Client: My target is the bacterial enzyme undecaprenyl-phosphate 4-deoxy-4-formamido-L-arabinose transferase, and my binder is a nanobody.

Target: MTKPKILVFIPMYNCEKQIPRVLAQIDERVAPFVAEVIVVNNRSTDNSEQTVKDLFAAGKLPVKGTLLRNDQNYNLGGSHKVAFDYAIKNGFDYVIVLHGDDQADIHDLLPYLQDKTYEKYDCLLGSRFMKGSRLKGYSALRTLGNLVYNVLFSAATRRRVKDLGSGLNMYNTAMLQSRFYVNFSDRLTFNYFMIFANAYYGFQAKFFPISWREEDQVSNVKLFSQARDMLLMVVRFVLRPKTFINADHRLDKDFAYTSTIVATTT

Starting binder: EVQLVESGGGLVQTGGSLRLSCTASGSISSFAPLGWYRQVPGTQYELVAGINTDGITNYEDSVKGRFTISRDNAKNTLYLQMNSLKPEDTGMYYCAGLGPRRGKPSWGQGTQVTVSS

Folding the sequences together gives this model.
Amino acid sequence: MTKPKILVFIPMYNCEKQIPRVLAQIDERVAPFVAEVIVVNNRSTDNSEQTVKDLFAAGKLPVKGTLLRNDQNYNLGGSHKVAFDYAIKNGFDYVIVLHGDDQADIHDLLPYLQDKTYEKYDCLLGSRFMKGSRLKGYSALRTLGNLVYNVLFSAATRRRVKDLGSGLNMYNTAMLQSRFYVNFSDRLTFNYFMIFANAYYGFQAKFFPISWREEDQVSNVKLFSQARDMLLMVVRFVLRPKTFINADHRLDKDFAYTSTIVATTT
Amino acid sequence: EVQLVESGGGLVQTGGSLRLSCTASGSISSFAPLGWYRQVPGTQYELVAGINTDGITNYEDSVKGRFTISRDNAKNTLYLQMNSLKPEDTGMYYCAGLGPRRGKPSWGQGTQVTVSS
Repeated sequence: MTKPKILVFIPMYNCEKQIPRVLAQIDERVAPFVAEVIVVNNRSTDNSEQTVKDLFAAGKLPVKGTLLRNDQNYNLGGSHKVAFDYAIKNGFDYVIVLHGDDQADIHDLLPYLQDKTYEKYDCLLGSRFMKGSRLKGYSALRTLGNLVYNVLFSAATRRRVKDLGSGLNMYNTAMLQSRFYVNFSDRLTFNYFMIFANAYYGFQAKFFPISWREEDQVSNVKLFSQARDMLLMVVRFVLRPKTFINADHRLDKDFAYTSTIVATTT
Repeated sequence: EVQLVESGGGLVQTGGSLRLSCTASGSISSFAPLGWYRQVPGTQYELVAGINTDGITNYEDSVKGRFTISRDNAKNTLYLQMNSLKPEDTGMYYCAGLGPRRGKPSWGQGTQVTVSS
């Protein structure tokens, strides 16, 4: 039995102040499980990229690190596609998604790394809304809205869905090999498509409780439009699941999802 | 249970062409994504070319412009046209597809492609 190769993928966009704290999460407790960290810079306009370069040069990351720059702004979902392709092509067994905004804590995944729970599932999905979860700075309205949509998605998928898209998830790369996700939304809604895909294709998913810190507030106008869009997606999935899953939801049909290596830690 | 059977492999010289076929025992339209994979010795299978039901294709970088994936739903057949073949294209080629509620891809048995210099 060889030790599994686990990749940590950190999507980064304009998070120069947060990214040092996120990279510091890869500490002596986490590092033994991690073969490589990739930071995917989605065309940041602040000092995010230079901050990562400096941290790599200073030897602050205890594992191999690679800094990628997307060749275009592919949004958050598109950055997932870049990282998933990297994980498959470089022979990783698993990929952990840890957002660069420091809202999630990778240490919440430690129990499952230690007991190898990830071997029993296609993916482990972080949940802000289950027993053991801890929320900081999350409004009651947003919490209720998420719980309502968790019920709605659970009914639509006939599965227990406990979060529609947190910033801490772990995927088996064998699940990703077919590239079923390439036609999914490039936006933040990418994670909703992964939830629908789990149900449609029959992937085995487990939710686990996470700690979450909310630093930004979404306006009520954006909240209502998001809720409408989510309801429309649910309706389309229920009525025509095969058509919905297979349709082209990309922002740009010419997106190549390519990146350039900018720096490494050696 | 839908079975996938590959054919069309063989020995070919550098610069030559082959056309691989993958025939399904049932409806190939139930598989999306559907693709051709090759096994690199000592590693996992790598996707060479994939196609979904909307005709969206994706290719490995080393085969872009040389290989073309297509499918004929009426014949339940997936094709891979391989042009300008190179010795590094040598390998076992597999047809695979991901269907509803299967939890994992369905794989064919493979067809050998050998490119001599």

How does it sit?

Consultant: Structures and binding changes here are all computed, not measured. Numbering runs sequentially along each chain, without an antibody scheme. In the binder's CDR3, the backbone of R101, R102 and G103 hydrogen-bonds to that of target Y200 and Y201. P100 rests on target Y200, and L98 on target S178, F180, Y201 and F203. In CDR1, S29 and A32 make backbone hydrogen bonds to target K242 and Y201, while P33 meets target S178 and F180. CDR2's I56 lies against target D248, and framework L47 against target R179.

Client: Up, down or flat: binding after S29N and G103A?

Consultant: Flat, by prediction. Both positions keep their hydrogen bonds, to target K242 and Y201 respectively, presumably because these use the backbone. Binder L98 loses contact with target F203 at no evident cost. The starting design remains the current lead.

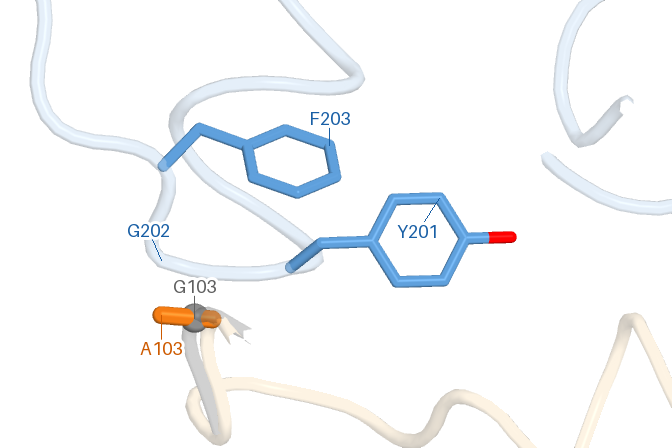
G103A beside target Y201, G202 and F203, with the old side chain gray, the new one orange and target residues blue. Throughout, dashed lines are the polar contacts of just the one model drawn; only those that persist from model to model count as bonds in the text.

Client: What would you expect from A32S with R101G?

Consultant: Expect much stronger binding. S32 keeps the bond to target Y201, and its hydroxyl allows another, to N246. G101 bonds to the backbone of both target Y200 and Y201, where arginine reached only Y200, perhaps because glycine bends more freely. Binder D54 also settles against target N246 and A247, and I56 against N183. I can't divide the credit between the mutations, but this mutant becomes the current lead.

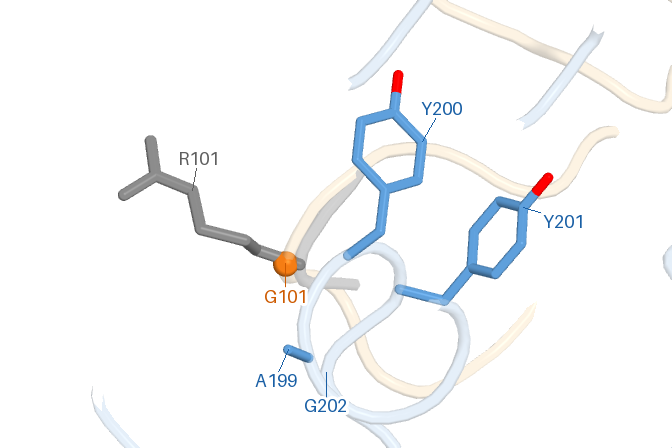
R101G with target A199, Y200, Y201 and G202.

Client: Evaluate the effect of S29T and G103E on affinity.

Consultant: No discernible predicted effect. T29 holds the bond to target K242. E103 has no stable contact, and binder G101 also lets go of target Y201. Binder D54 and L98 leave target A247 and F203, while R102 gains target G202. The contacts don't explain why these losses cost so little. The current lead stays.

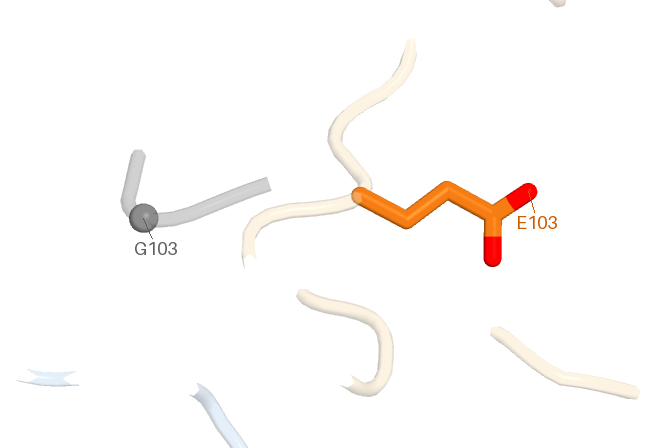
G103E, with the earlier binder overlaid on the new pose and no target residue near enough to draw.

Client: S32T with L98I: up, down or flat?

Consultant: Down, in the model. T32 keeps both hydrogen bonds and presses against target N246. In CDR3, I98 retains target Y201 and F203 but loses F180. Binder G101 loses its bond to target Y201, and D54 its contact with A247. Both new side chains branch next to the backbone, which may fit poorly, though either could be responsible. Neither is kept.

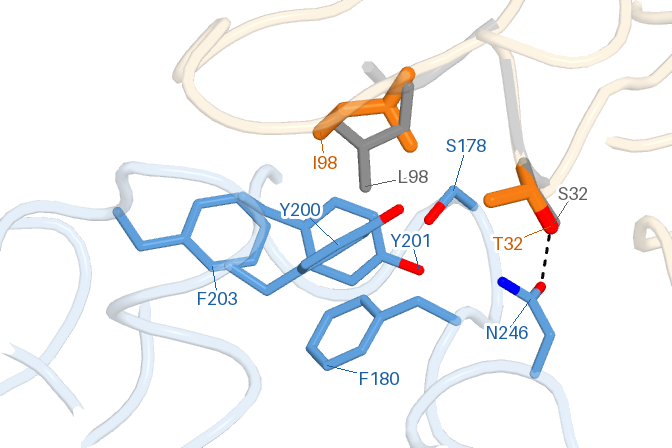
L98I and S32T among target S178, F180, Y200, Y201, F203 and N246.

Client: What should I expect from N58Y?

Consultant: Expect stronger binding. In CDR2, asparagine only grazes target R179, whereas tyrosine lies against it and hydrogen-bonds to it. An aromatic ring suits arginine's flat, positively charged end, which plausibly explains the gain. Binder L47 also picks up target S178. This mutant is now the current lead.

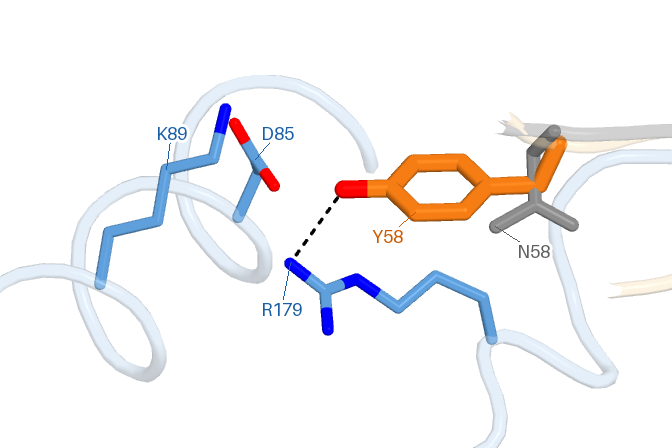
N58Y near target D85, K89 and R179.

Client: How do S32D and Y58H affect affinity?

Consultant: Predicted affinity falls sharply. D32 still bonds to target Y201 and N246, and binder T53 gains contact with target K242. H58 stays against target R179 without the hydrogen bond. Partly burying aspartate's charge may be costly, or histidine may partner arginine less well; the pair leaves that open. Both are dropped.

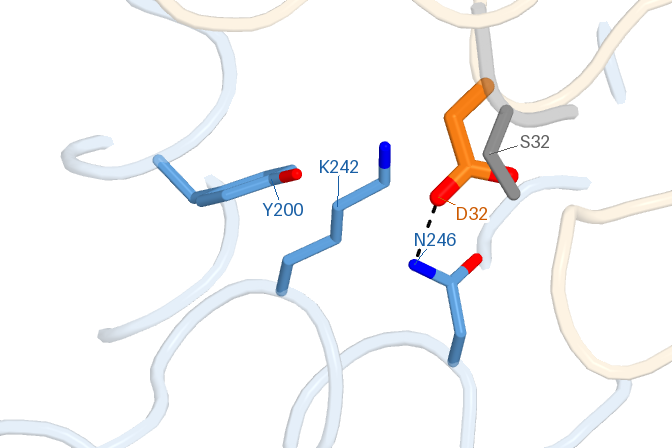
S32D near target Y200, K242 and N246.

Client: Is binding up, down or flat after G103F?

Consultant: Predicted to be far down. Glycine bonds to the backbone of target Y201, but with phenylalanine no reliable pose emerges, so I can't describe new contacts. Since the alanine and glutamate mutants hold up, I suspect the bulky ring is hard to accommodate. G103 stays.

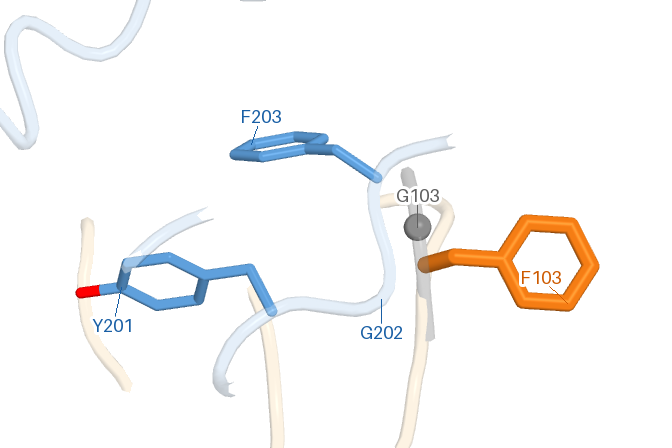
G103F overlaid on the earlier design's pose, beside target Y201, G202 and F203.

Client: What would you expect of G101H?

Consultant: Expect roughly unchanged binding. Histidine keeps the backbone bond to target Y200, gives up the one to Y201 and gains a bond to A199's backbone. The exchange may simply balance out. The current lead keeps glycine.

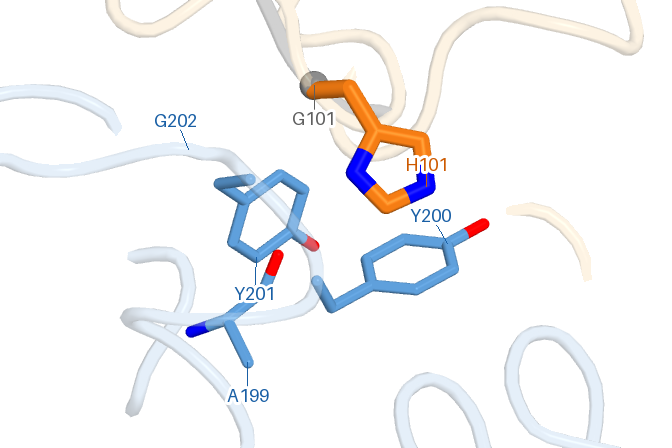
G101H alongside target A199, Y200, Y201 and G202.

Client: Evaluate Y58A together with L98G.

Consultant: Computed affinity drops steeply, and the model finds no convincing pose. The mutations remove the ring that meets target R179 and the leucine that meets F180, Y201 and F203. Losing two packing surfaces is the likely cause, though their shares are unknown. Neither carries forward.

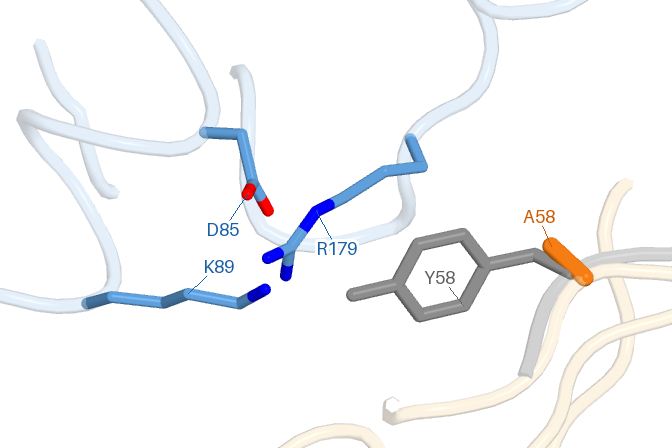
Y58A overlaid on the earlier design's pose, near target D85, K89 and R179.

Client: S29T alone: up, down or flat?

Consultant: The prediction is flat. Threonine makes the same backbone bond to target K242 as serine, so the added methyl seems to matter little. The current lead is unchanged.

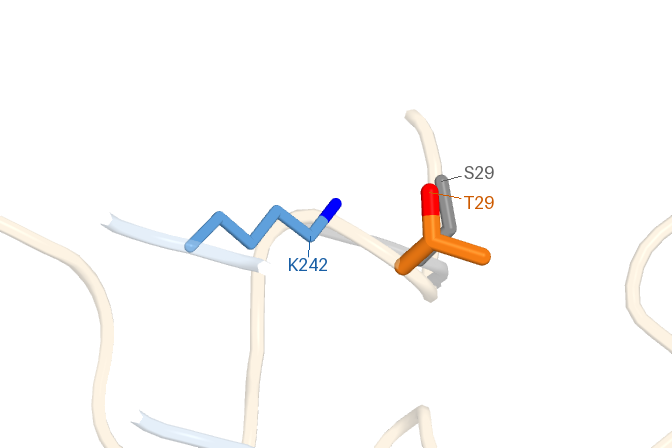
S29T next to target K242.

Client: What would you expect if G99L were applied?

Consultant: Expect about the same binding. This CDR3 position only brushes target Y201 with either residue, so leucine apparently finds little to grip. G99 stays.

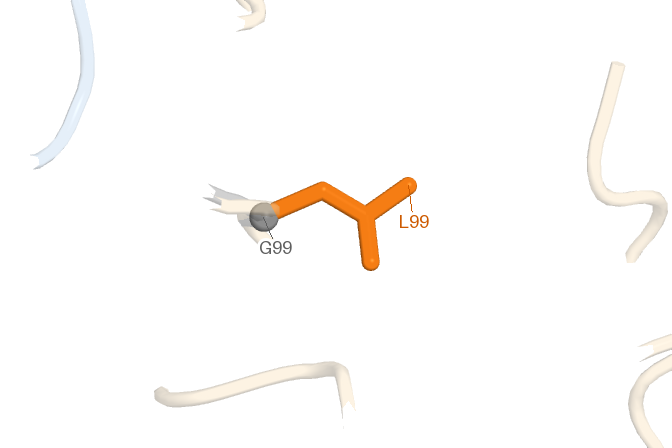
G99L, with no target residue close enough to draw.

Client: What does Y58F do to affinity?

Consultant: Nothing discernible in the prediction. Phenylalanine loses the hydrogen bond to target R179 but still lies against it, suggesting that the ring supplies most of tyrosine's benefit. The current lead retains Y58.

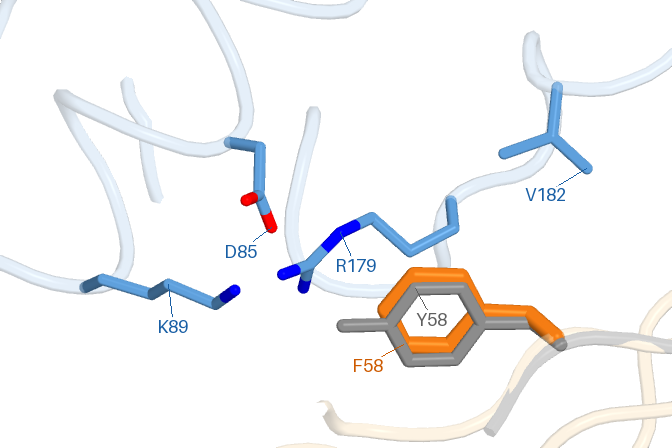
Y58F with target D85, K89, R179 and V182.

Client: Up, down or flat for G101F?

Consultant: Flat, as modelled. The backbone bond to target Y200 survives, while that to Y201 goes without replacement. The second bond therefore looks dispensable, and the position tolerates bulk. The current lead stands.

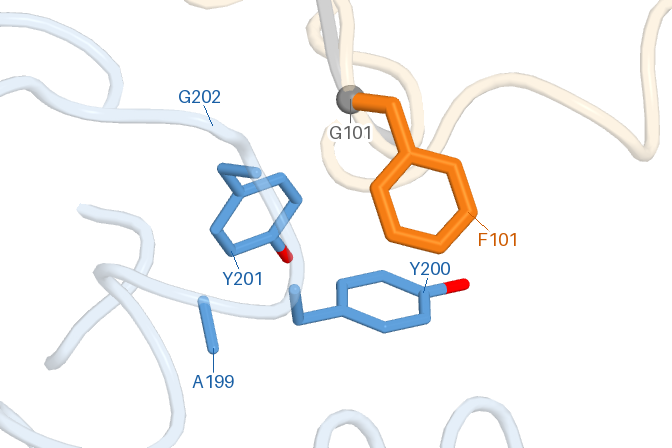
G101F beside target A199, Y200, Y201 and G202.

Client: What would you expect from I56N with K104R?

Consultant: Expect much weaker binding. I56 nestles against target N183 and D248, whereas asparagine only skims them and R250. Binder D54 also loses target N246. Position 104 in CDR3 makes no lasting contact as lysine or arginine, so I suspect the lost isoleucine packing, although the pair can't prove it. Neither is kept.

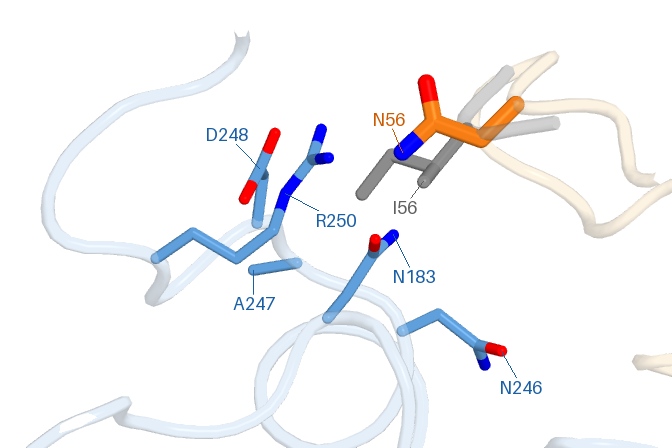
I56N among target N183, N246, A247, D248 and R250.

Client: Which design is best overall?

Consultant: The one carrying A32S, N58Y and R101G. It is predicted to bind far better than the start, with a confidently modelled interface.

Final binder: EVQLVESGGGLVQTGGSLRLSCTASGSISSFSPLGWYRQVPGTQYELVAGINTDGITYYEDSVKGRFTISRDNAKNTLYLQMNSLKPEDTGMYYCAGLGPGRGKPSWGQGTQVTVSS

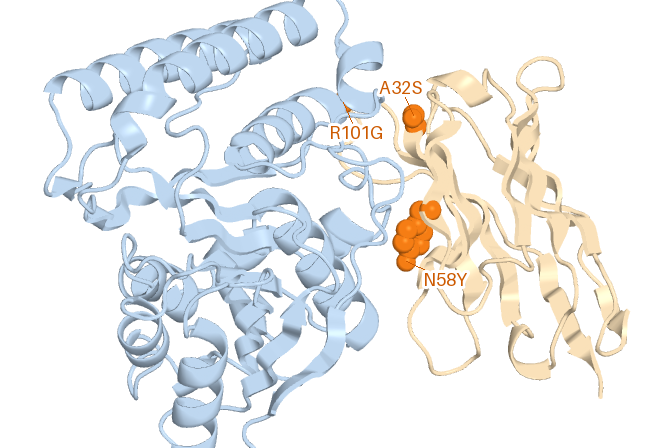
The whole final complex, with the target pale blue, the binder pale orange and side chains that differ from the start as orange spheres.

Client: So what does this target want?

Consultant: The predictions favor a CDR3 backbone that pairs with target Y200 and Y201, with leucine at binder 98 against target F180, Y201 and F203. They favor tyrosine or phenylalanine at 58 against target R179, and probably isoleucine at 56 against target N183 and D248. Serine at 32, introduced alongside G101, joins binder N52 and T53 in hydrogen-bonding to target N246. Binder P33, L47 and P100 add packing, and D61 forms a salt bridge with target K89.

Binder positions 29, 99 and 101 tolerate the alternatives tried in the current lead without improving it. Avoid phenylalanine at 103. Be wary also of shrinking 58 or 98, isoleucine at 98, histidine at 58, asparagine at 56, and threonine or aspartate at 32, though those cautions rest on paired mutations.